The starting design is a nanobody modelled against a DUF2695 domain-containing protein from Acidobacteriaceae, possibly a single domain of it.

Target sequence: MAKDFDFDQFVEDIAPDVMAVLERQNFFSQLETEIYPTGKMEESRCIHDFSVSLRLLTNLGHDKDAQEDVLSVLRSKGGFCDCEAVLNAAPESEVRKAYWMAEHAKLQIKSS

Starting nanobody: EVQLVESGGGLVQAGGSLRLSCVASGITDGLYAAAWYRQPPGNERDWVATIASRRLYYADSVKGRFTVSRDNAKNTLYLQMNSLEPEDTATYYCWDYRRDIWGQGTLVTVSS

Computed backbone of the complex, before any changes:
Amino acid sequence: MAKDFDFDQFVEDIAPDVMAVLERQNFFSQLETEIYPTGKMEESRCIHDFSVSLRLLTNLGHDKDAQEDVLSVLRSKGGFCDCEAVLNAAPESEVRKAYWMAEHAKLQIKSS
Amino acid sequence: EVQLVESGGGLVQAGGSLRLSCVASGITDGLYAAAWYRQPPGNERDWVATIASRRLYYADSVKGRFTVSRDNAKNTLYLQMNSLEPEDTATYYCWDYRRDIWGQGTLVTVSS
């Protein structure tokens, strides 16, 4: 520990600032709209990479290092592609909320 | 195939200076997070310095004497070593966090 650079700790240290910038820029909302244009989880446009995230980050003015900061933070939160960034790394997601509400409705059908 | 090659090691008198280079071949996206380590004769490999997203980190033993930098146009990581002491004698290795690869090392010998 004290003899080695801790990259995981580095990512944890930068994550709050990285996430704050992304929230101010509406990054997750824009990503979700592109990946889930119908709002349905089963209709994902993700191709199992970060191609949409990187394009959005470029358009939002992030240089290469800032883009890698973002990807490192997304991975630390369980986002290893565009769809996982929405479902696992985003603080809030309309698609994720809609899925959970539908599952709750199914549980209301149990016998009474 | 990605390879890291260190150079610039040699014999130098105490108080002297030396600049090490680590050239990365086979990459197209530059070095985001890379580090220098050193292995003194008969000892474990110790962390020296890291550059991650333009942030610089140093082991306490080298702070103020060593400077890490990079030139992404050349895919090269540098270590500028000033005020060298015999205790700095070691084989110096560069390491790329993203790819988890090491160079072959370059020997630095600091004589009194």

Numbering runs sequentially along each chain, with no antibody scheme. All structures and binding outcomes here are computed, and none has been measured.

The nanobody sits across a hydrophobic patch and an acidic one. In the first, the target's Phe5, in a loop, and its helical Phe7 and Phe10 are covered by the binder's Tyr32 and Ala33 (CDR1), Trp47 (framework), Thr50, Ala52 and Tyr57 (CDR2), and Tyr97 (CDR3). In the second, the target's Asp63, Asp65, Glu68 and Asp69 meet the binder's Arg54, Arg55, Arg70 and Arg98, with Tyr32 and Ser53 hydrogen bonding to Asp69. Each step mutates the template, the best design so far, and is compared with it.

Step 1. Introduced into CDR2, Arg54→Asn gives a predicted affinity that is severely compromised. The arginine forms salt bridges with the target's Asp63 and Asp65, and the variant has no reliable pose. A short, neutral amide cannot replace those ion pairs, which may matter in this starting arrangement.

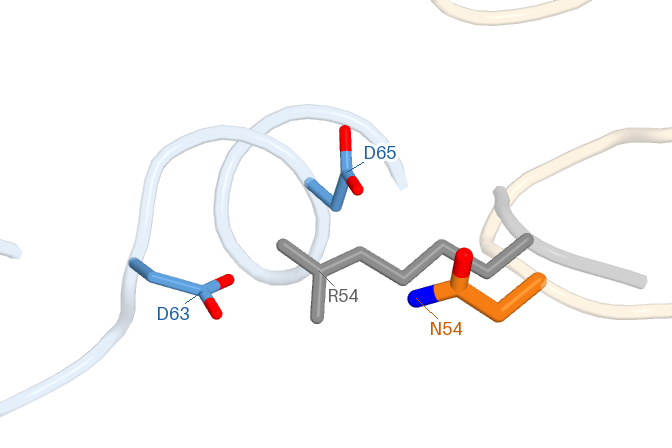
Arg54→Asn beside the target's Asp63 and Asp65, with the old side chain gray, the new one orange and target residues blue. The close-ups each come from a single predicted structure, whose polar contacts are dashed; a bond that most other predictions lack is treated as absent in the text.

Step 2. The Tyr32→Lys + Arg54→Lys + Tyr97→Trp variant shows far poorer predicted binding. Both tyrosines lie against the target's Phe7, and Tyr32 also hydrogen bonds to its Asp69. Lysine at 32 removes a ring and tryptophan at 97 enlarges one, but with no trustworthy placement, none of the three mutations can be singled out.

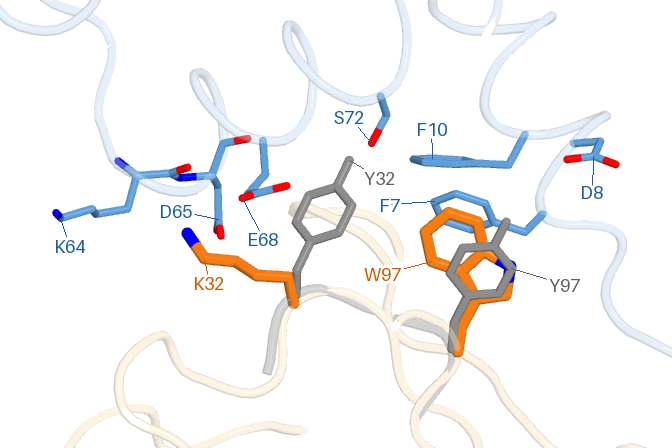
Tyr32→Lys and Tyr97→Trp, overlaid on the template's pose, near target residues including Phe7, Asp65 and Glu68.

Step 3. The computed affinity of the Tyr57→Leu variant, set against the template, comes out behind. This CDR2 tyrosine rests on the target's Phe5 and Phe10, and with leucine the docking becomes uncertain. Hydrophobicity alone seems insufficient, perhaps because a branched chain lacks the ring's reach and flat face.

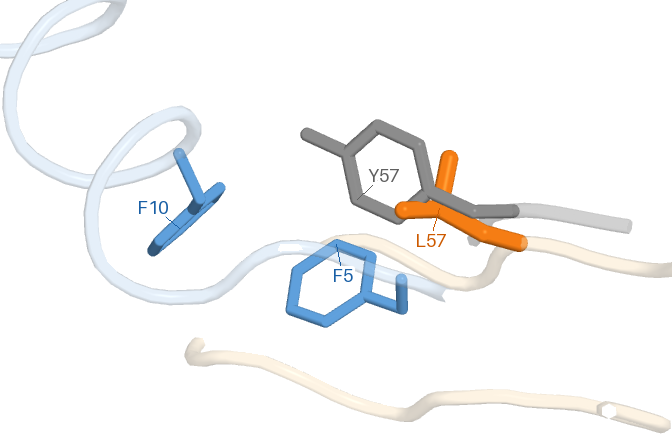
Tyr57→Leu with the target's Phe5 and Phe10.

Step 4. For Thr50→Phe + Arg98→Lys, the direction of predicted binding is downward. Thr50 touches the target's Phe5, and Arg98 pairs with its Glu68. A ring near phenylalanines and a retained positive charge are both chemically plausible, but no dependable pose emerges to explain the loss.

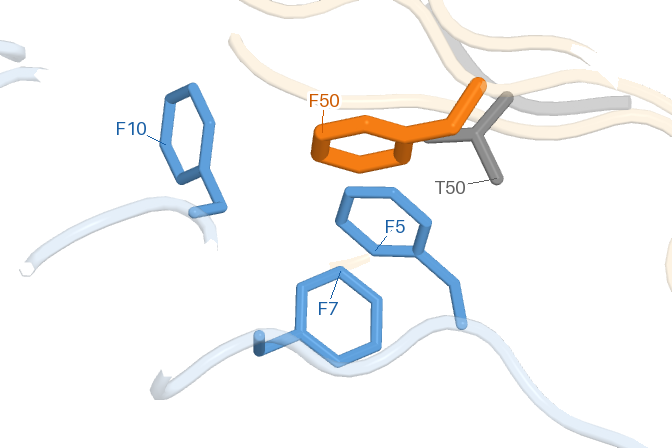
Thr50→Phe facing the target's Phe5, Phe7 and Phe10.

Step 5. Thr50→Val + Tyr57→Arg compromises the modelled affinity, and the binding mode is unresolved. Valine is close to threonine in shape, whereas arginine puts a charge where a ring covers the target's Phe5 and Phe10. That makes position 57 the likelier cause, though it is not tested separately here.

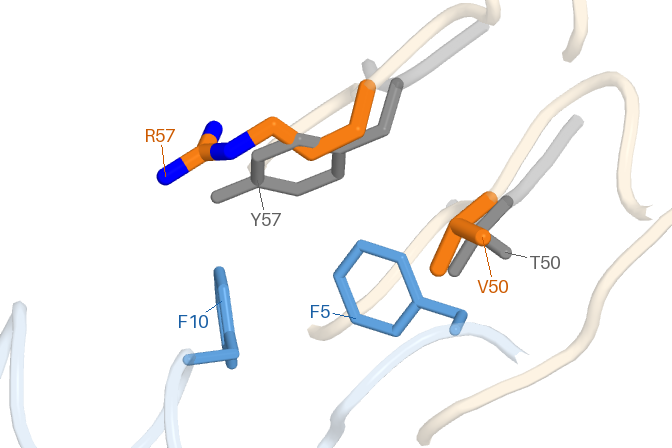
Thr50→Val and Tyr57→Arg next to the target's Phe5 and Phe10.

Step 6. The Thr50→Leu + Tyr57→Phe variant shows much poorer predicted binding and cannot be placed with confidence. Both original residues contact the target's Phe5. Position 57 keeps its ring and loses only the hydroxyl, so either that group matters, leucine fits badly at 50, or the two changes are incompatible.

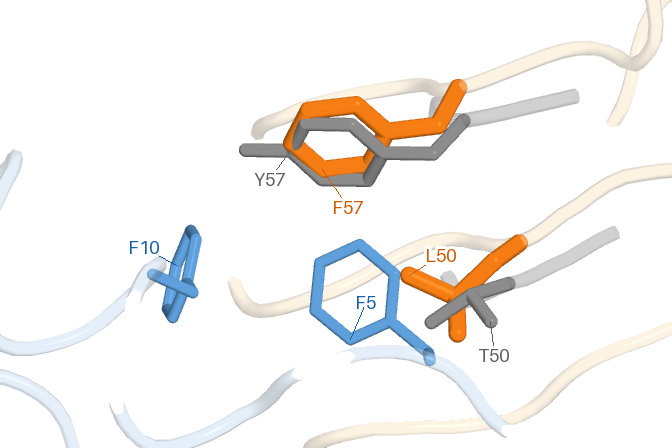
Thr50→Leu and Tyr57→Phe alongside the target's Phe5 and Phe10.

Step 7. In computed affinity, Ala52→Gly + Arg98→Asp comes out far behind, with no settled pose. Glycine removes the methyl group touching the target's Phe10, and aspartate turns the salt bridge with its Glu68 into a potential repulsion. Either could contribute.

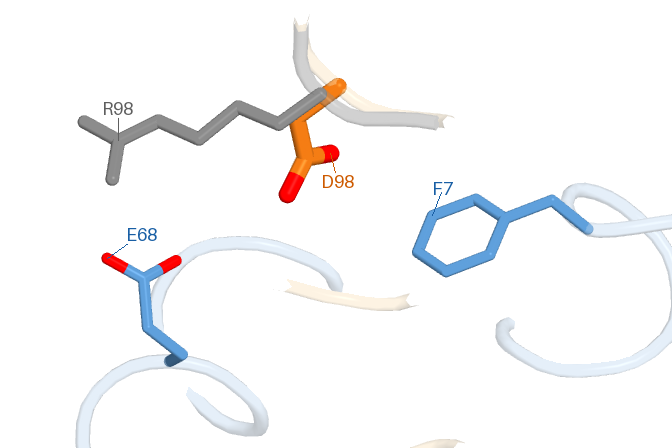
Arg98→Asp, overlaid on the template's pose, with the target's Phe7 and Glu68.

Step 8. With Thr50→Phe + Ser53→Asn + Arg98→Lys, predicted binding moves upward, and this variant becomes the template. Phe50 reaches the target's Phe5, Phe7 and Phe10, where threonine reaches only Phe5. Asn53, in CDR2, keeps the hydrogen bond to the target's Asp69 and adds packing against Asp65 and Asp69, while Lys98 preserves the salt bridge to Glu68.

The surroundings shift too. The binder's Tyr37 gains a hydrogen bond to the target's Asp4, Tyr32 trades Phe7 for Asp65, Ala33 leaves Phe7, and Arg54 loses its bridge to Asp65. Only Asn53 separates this variant from step 4, so it makes the difference in this background, perhaps by steadying a pose in which Phe50 fits.

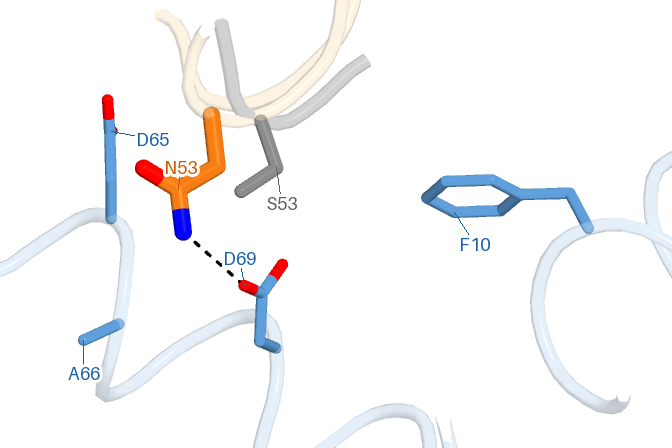
Ser53→Asn among the target's Phe10, Asp65, Ala66 and Asp69.

Step 9. Introduced into the new template, Tyr57→Leu gives a sharply compromised predicted affinity. Contact with the target's Phe5 and Phe10 again gives way to an uncertain pose. Phe50 touches both of those rings but apparently cannot stand in for the tyrosine.

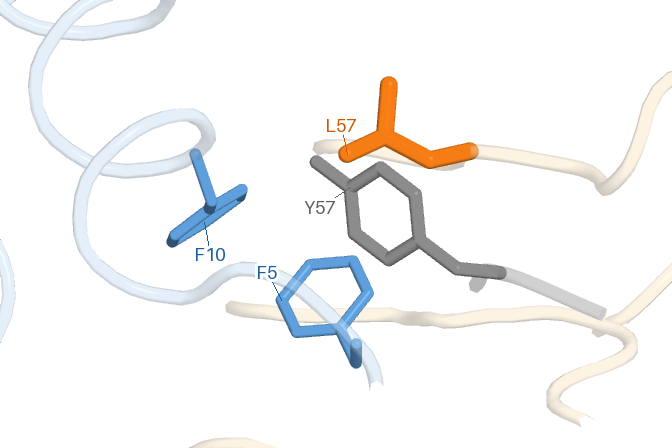
Tyr57→Leu shown against the target's Phe5 and Phe10.

Step 10. The Phe50→Thr + Asn53→Ser + Lys98→Thr variant shows poorer modelled binding. Thr50 retains only the target's Phe5, Ser53 keeps only the hydrogen bond to Asp69, and Thr98 makes no lasting contact in place of the Glu68 salt bridge. The binder's Tyr32 and Ala33 return to Phe7, but the hydrogen bonds from Tyr37 to Asp4 and from the Trp47 backbone to Lys3 disappear. The loss is plausibly shared across both patches.

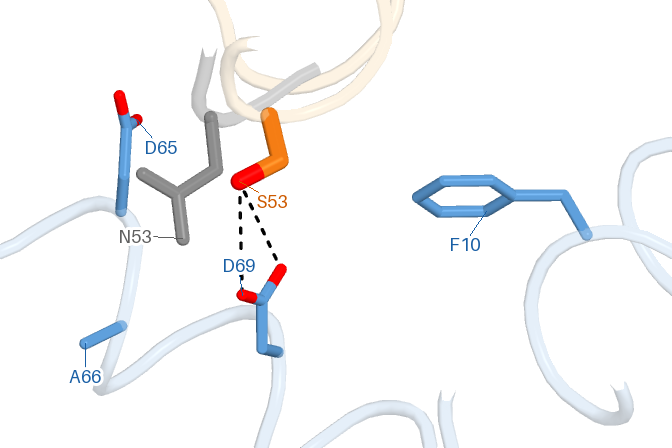
Asn53→Ser with the target's Phe10, Asp65, Ala66 and Asp69.

Step 11. Set against the template, Ala34→Val comes out ahead in predicted affinity and is carried forward. Neither side chain at this CDR1 position steadily touches the target. The binder's Arg55 gains packing on the target's Phe10, while Trp95 slips off Phe7 and Lys98 packs less against Glu68. Valine may adjust the nanobody's own packing, but the contacts do not clearly explain the gain.

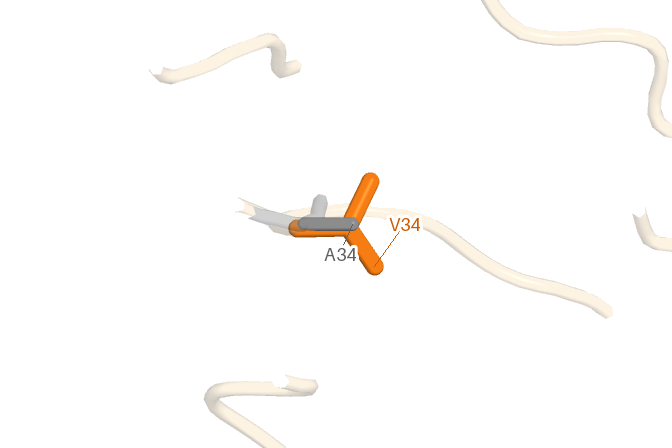
Ala34→Val, with no target residue near enough to draw.

Step 12. For Arg54→Lys + Tyr97→Gln, the direction of computed binding is upward, and the pair joins the template. Arg54 by now only grazes the target's Asp63 and Asp65, and lysine makes no persistent contact, so the salt bridges of step 1 appear dispensable in this arrangement. Gln97 lies against the target's Phe7 as tyrosine does, showing that this contact needs no ring. The source of the gain is not evident from these contacts.

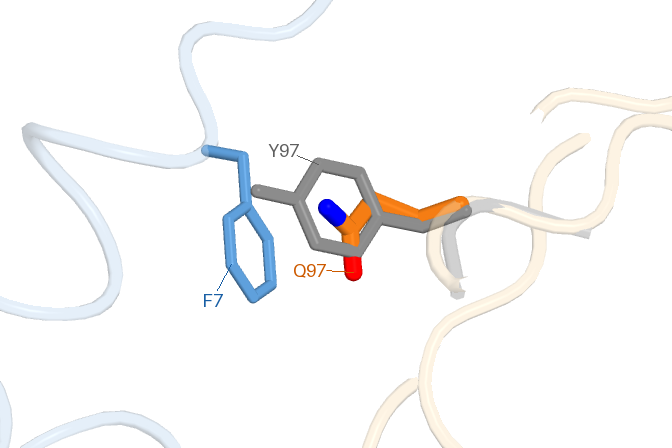
Tyr97→Gln beside the target's Phe7.

Step 13. Leu31→Phe + Arg55→Tyr compromises the predicted affinity. In CDR1, Leu31 only brushes the target's Asp65, and phenylalanine has no steady contact. In CDR2, Tyr55 keeps the packing on the target's Phe10 and Ile14 but gives up the Asp69 salt bridge. The binder's Asn72 gains a hydrogen bond to Asp65 as Tyr37 loses its own to Asp4. Arginine probably suits 55 because its chain covers hydrophobic surface while its tip meets an acid.

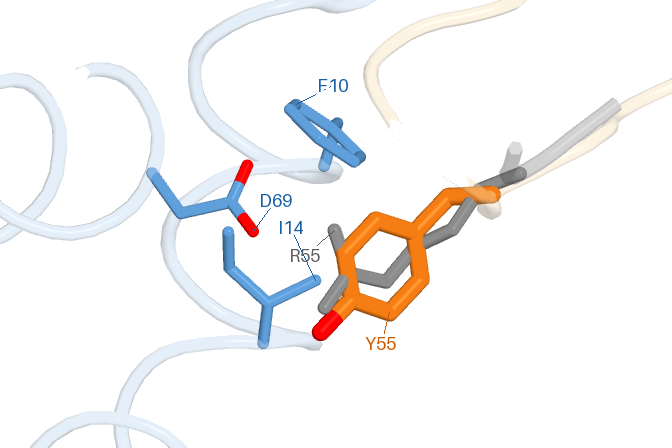
Arg55→Tyr with the target's Phe10, Ile14 and Asp69.

Step 14. The Ala33→Met + Phe50→Val + Asn53→Val variant shows far poorer predicted binding and no credible docking. Methionine adds bulk where Ala33 is back against the target's Phe7, Val50 offers less surface to the phenylalanine cluster, and Val53 has no side-chain donor for Asp69. Their effects cannot be separated.

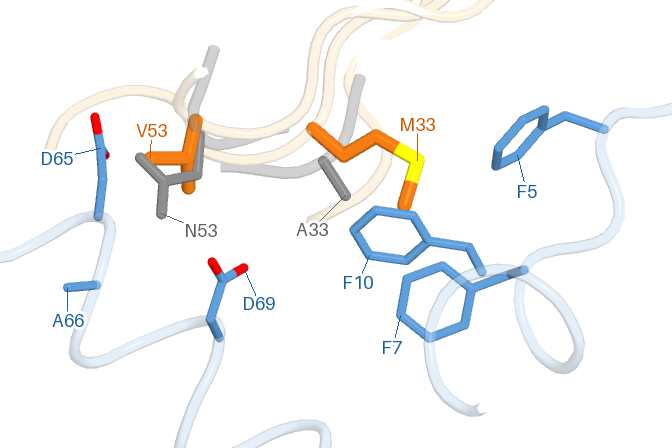
Ala33→Met and Asn53→Val near target residues including Phe7, Asp65 and Asp69.

Step 15. The modelled affinity of Tyr32→Arg + Asn53→Arg + Tyr57→Val comes out far behind the template's, with the pose undetermined. Both hydrogen bonds from these positions to the target's Asp69 lose their original donors, and the ring over Phe5 and Phe10 is removed. Extra positive charge facing the acidic helix does not appear to compensate.

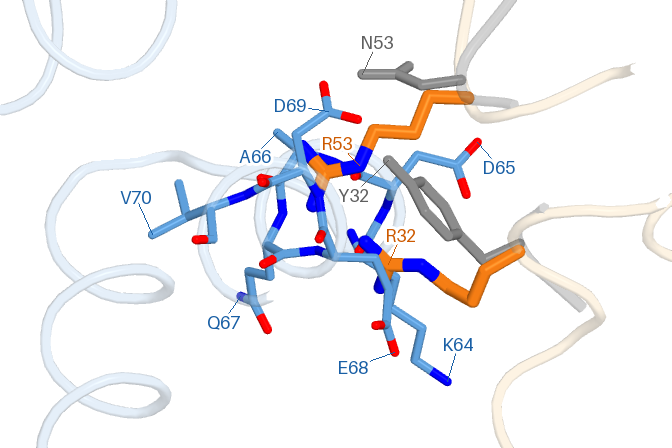
Tyr32→Arg and Asn53→Arg, overlaid on the template's pose, along the target's Lys64 to Val70.

Step 16. With Tyr32→Leu + Phe50→Trp + Ala52→Ser, predicted binding moves steeply downward. Leucine cannot reproduce the tyrosine's hydrogen bond to the target's Asp69, tryptophan may crowd the phenylalanine cluster, and serine brings a polar group to Phe10. Without a reliable structure, these remain possibilities.

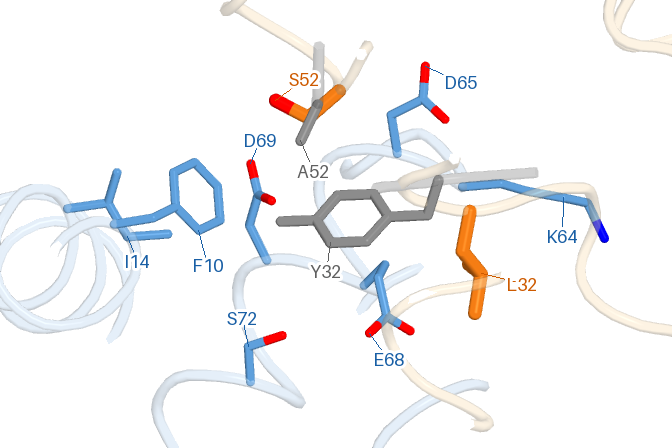
Tyr32→Leu and Ala52→Ser near target residues including Phe10, Glu68 and Asp69.

Step 17. Introduced into CDR2, Phe50→Ile + Asn53→Asp gives a severely compromised computed affinity and no stable placement. Isoleucine removes the ring that spans the target's Phe5, Phe7 and Phe10. Aspartate keeps asparagine's shape but sets a negative charge beside the target's Asp65 and Asp69, where repulsion is likely.

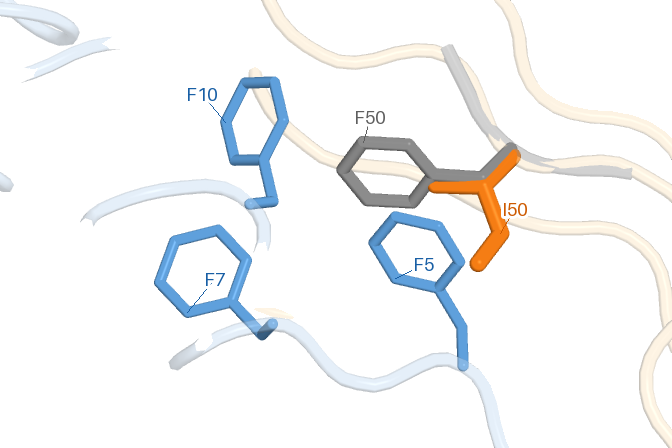
Phe50→Ile, overlaid on the template's pose, with the target's Phe5, Phe7 and Phe10.

Step 18. The Asn53→Gln variant shows much poorer predicted binding. Glutamine still lies against the target's Asp65 but loses both the packing and the hydrogen bond with Asp69, and the binder's Ala33 leaves Phe7. The amide is the same, so one extra methylene probably carries it out of position.

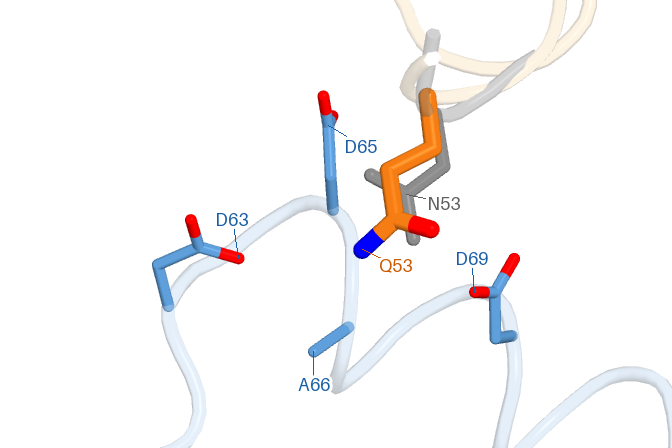
Asn53→Gln among the target's Asp63, Asp65, Ala66 and Asp69.

The best design is the template from step 12, carrying Ala34→Val + Thr50→Phe + Ser53→Asn + Arg54→Lys + Tyr97→Gln + Arg98→Lys. Its interface is modelled with confidence, and its predicted binding is far better than that of the start.

Final nanobody: EVQLVESGGGLVQAGGSLRLSCVASGITDGLYAVAWYRQPPGNERDWVAFIANKRLYYADSVKGRFTVSRDNAKNTLYLQMNSLEPEDTATYYCWDQKRDIWGQGTLVTVSS

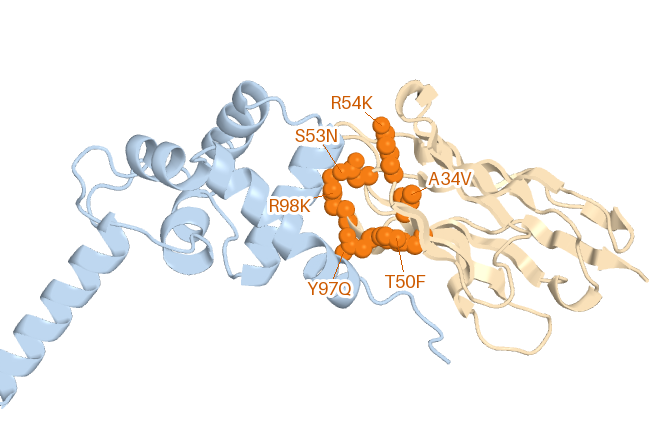
The whole final complex, with the target pale blue, the binder pale orange and side chains that differ from the start as orange spheres.

The predictions favor a binder that covers the target's Phe5, Phe7 and Phe10 with Phe50 and Tyr57, supported by small alanines at 33 and 52. Glutamine suffices beside Phe7 at 97, and valine is preferred to alanine at 34, away from direct contact. Along the acidic helix, they favor well-placed donors and charges: the binder's Tyr32 and Asn53 hydrogen bond to Asp69, Arg55 pairs with Asp69 while covering Phe10 and Ile14, Arg70 pairs with Asp65, and Lys98 with Glu68. Framework residues hold the target's N-terminal loop, with Tyr37 and Trp47 against Asp4, and Glu44 and the Trp47 backbone engaging Lys3, although these go unmutated. The binder's Asp29 remains close to the like charge of Glu68, an untested liability.

The clearest changes to avoid, by these predictions, are leucine at 57, glutamine at 53 and, in the starting background, asparagine at 54. Combined mutations also argue, less directly, against acids at 53 or 98, replacing Tyr32 or Arg55, and exchanging Phe50 for an aliphatic or larger residue.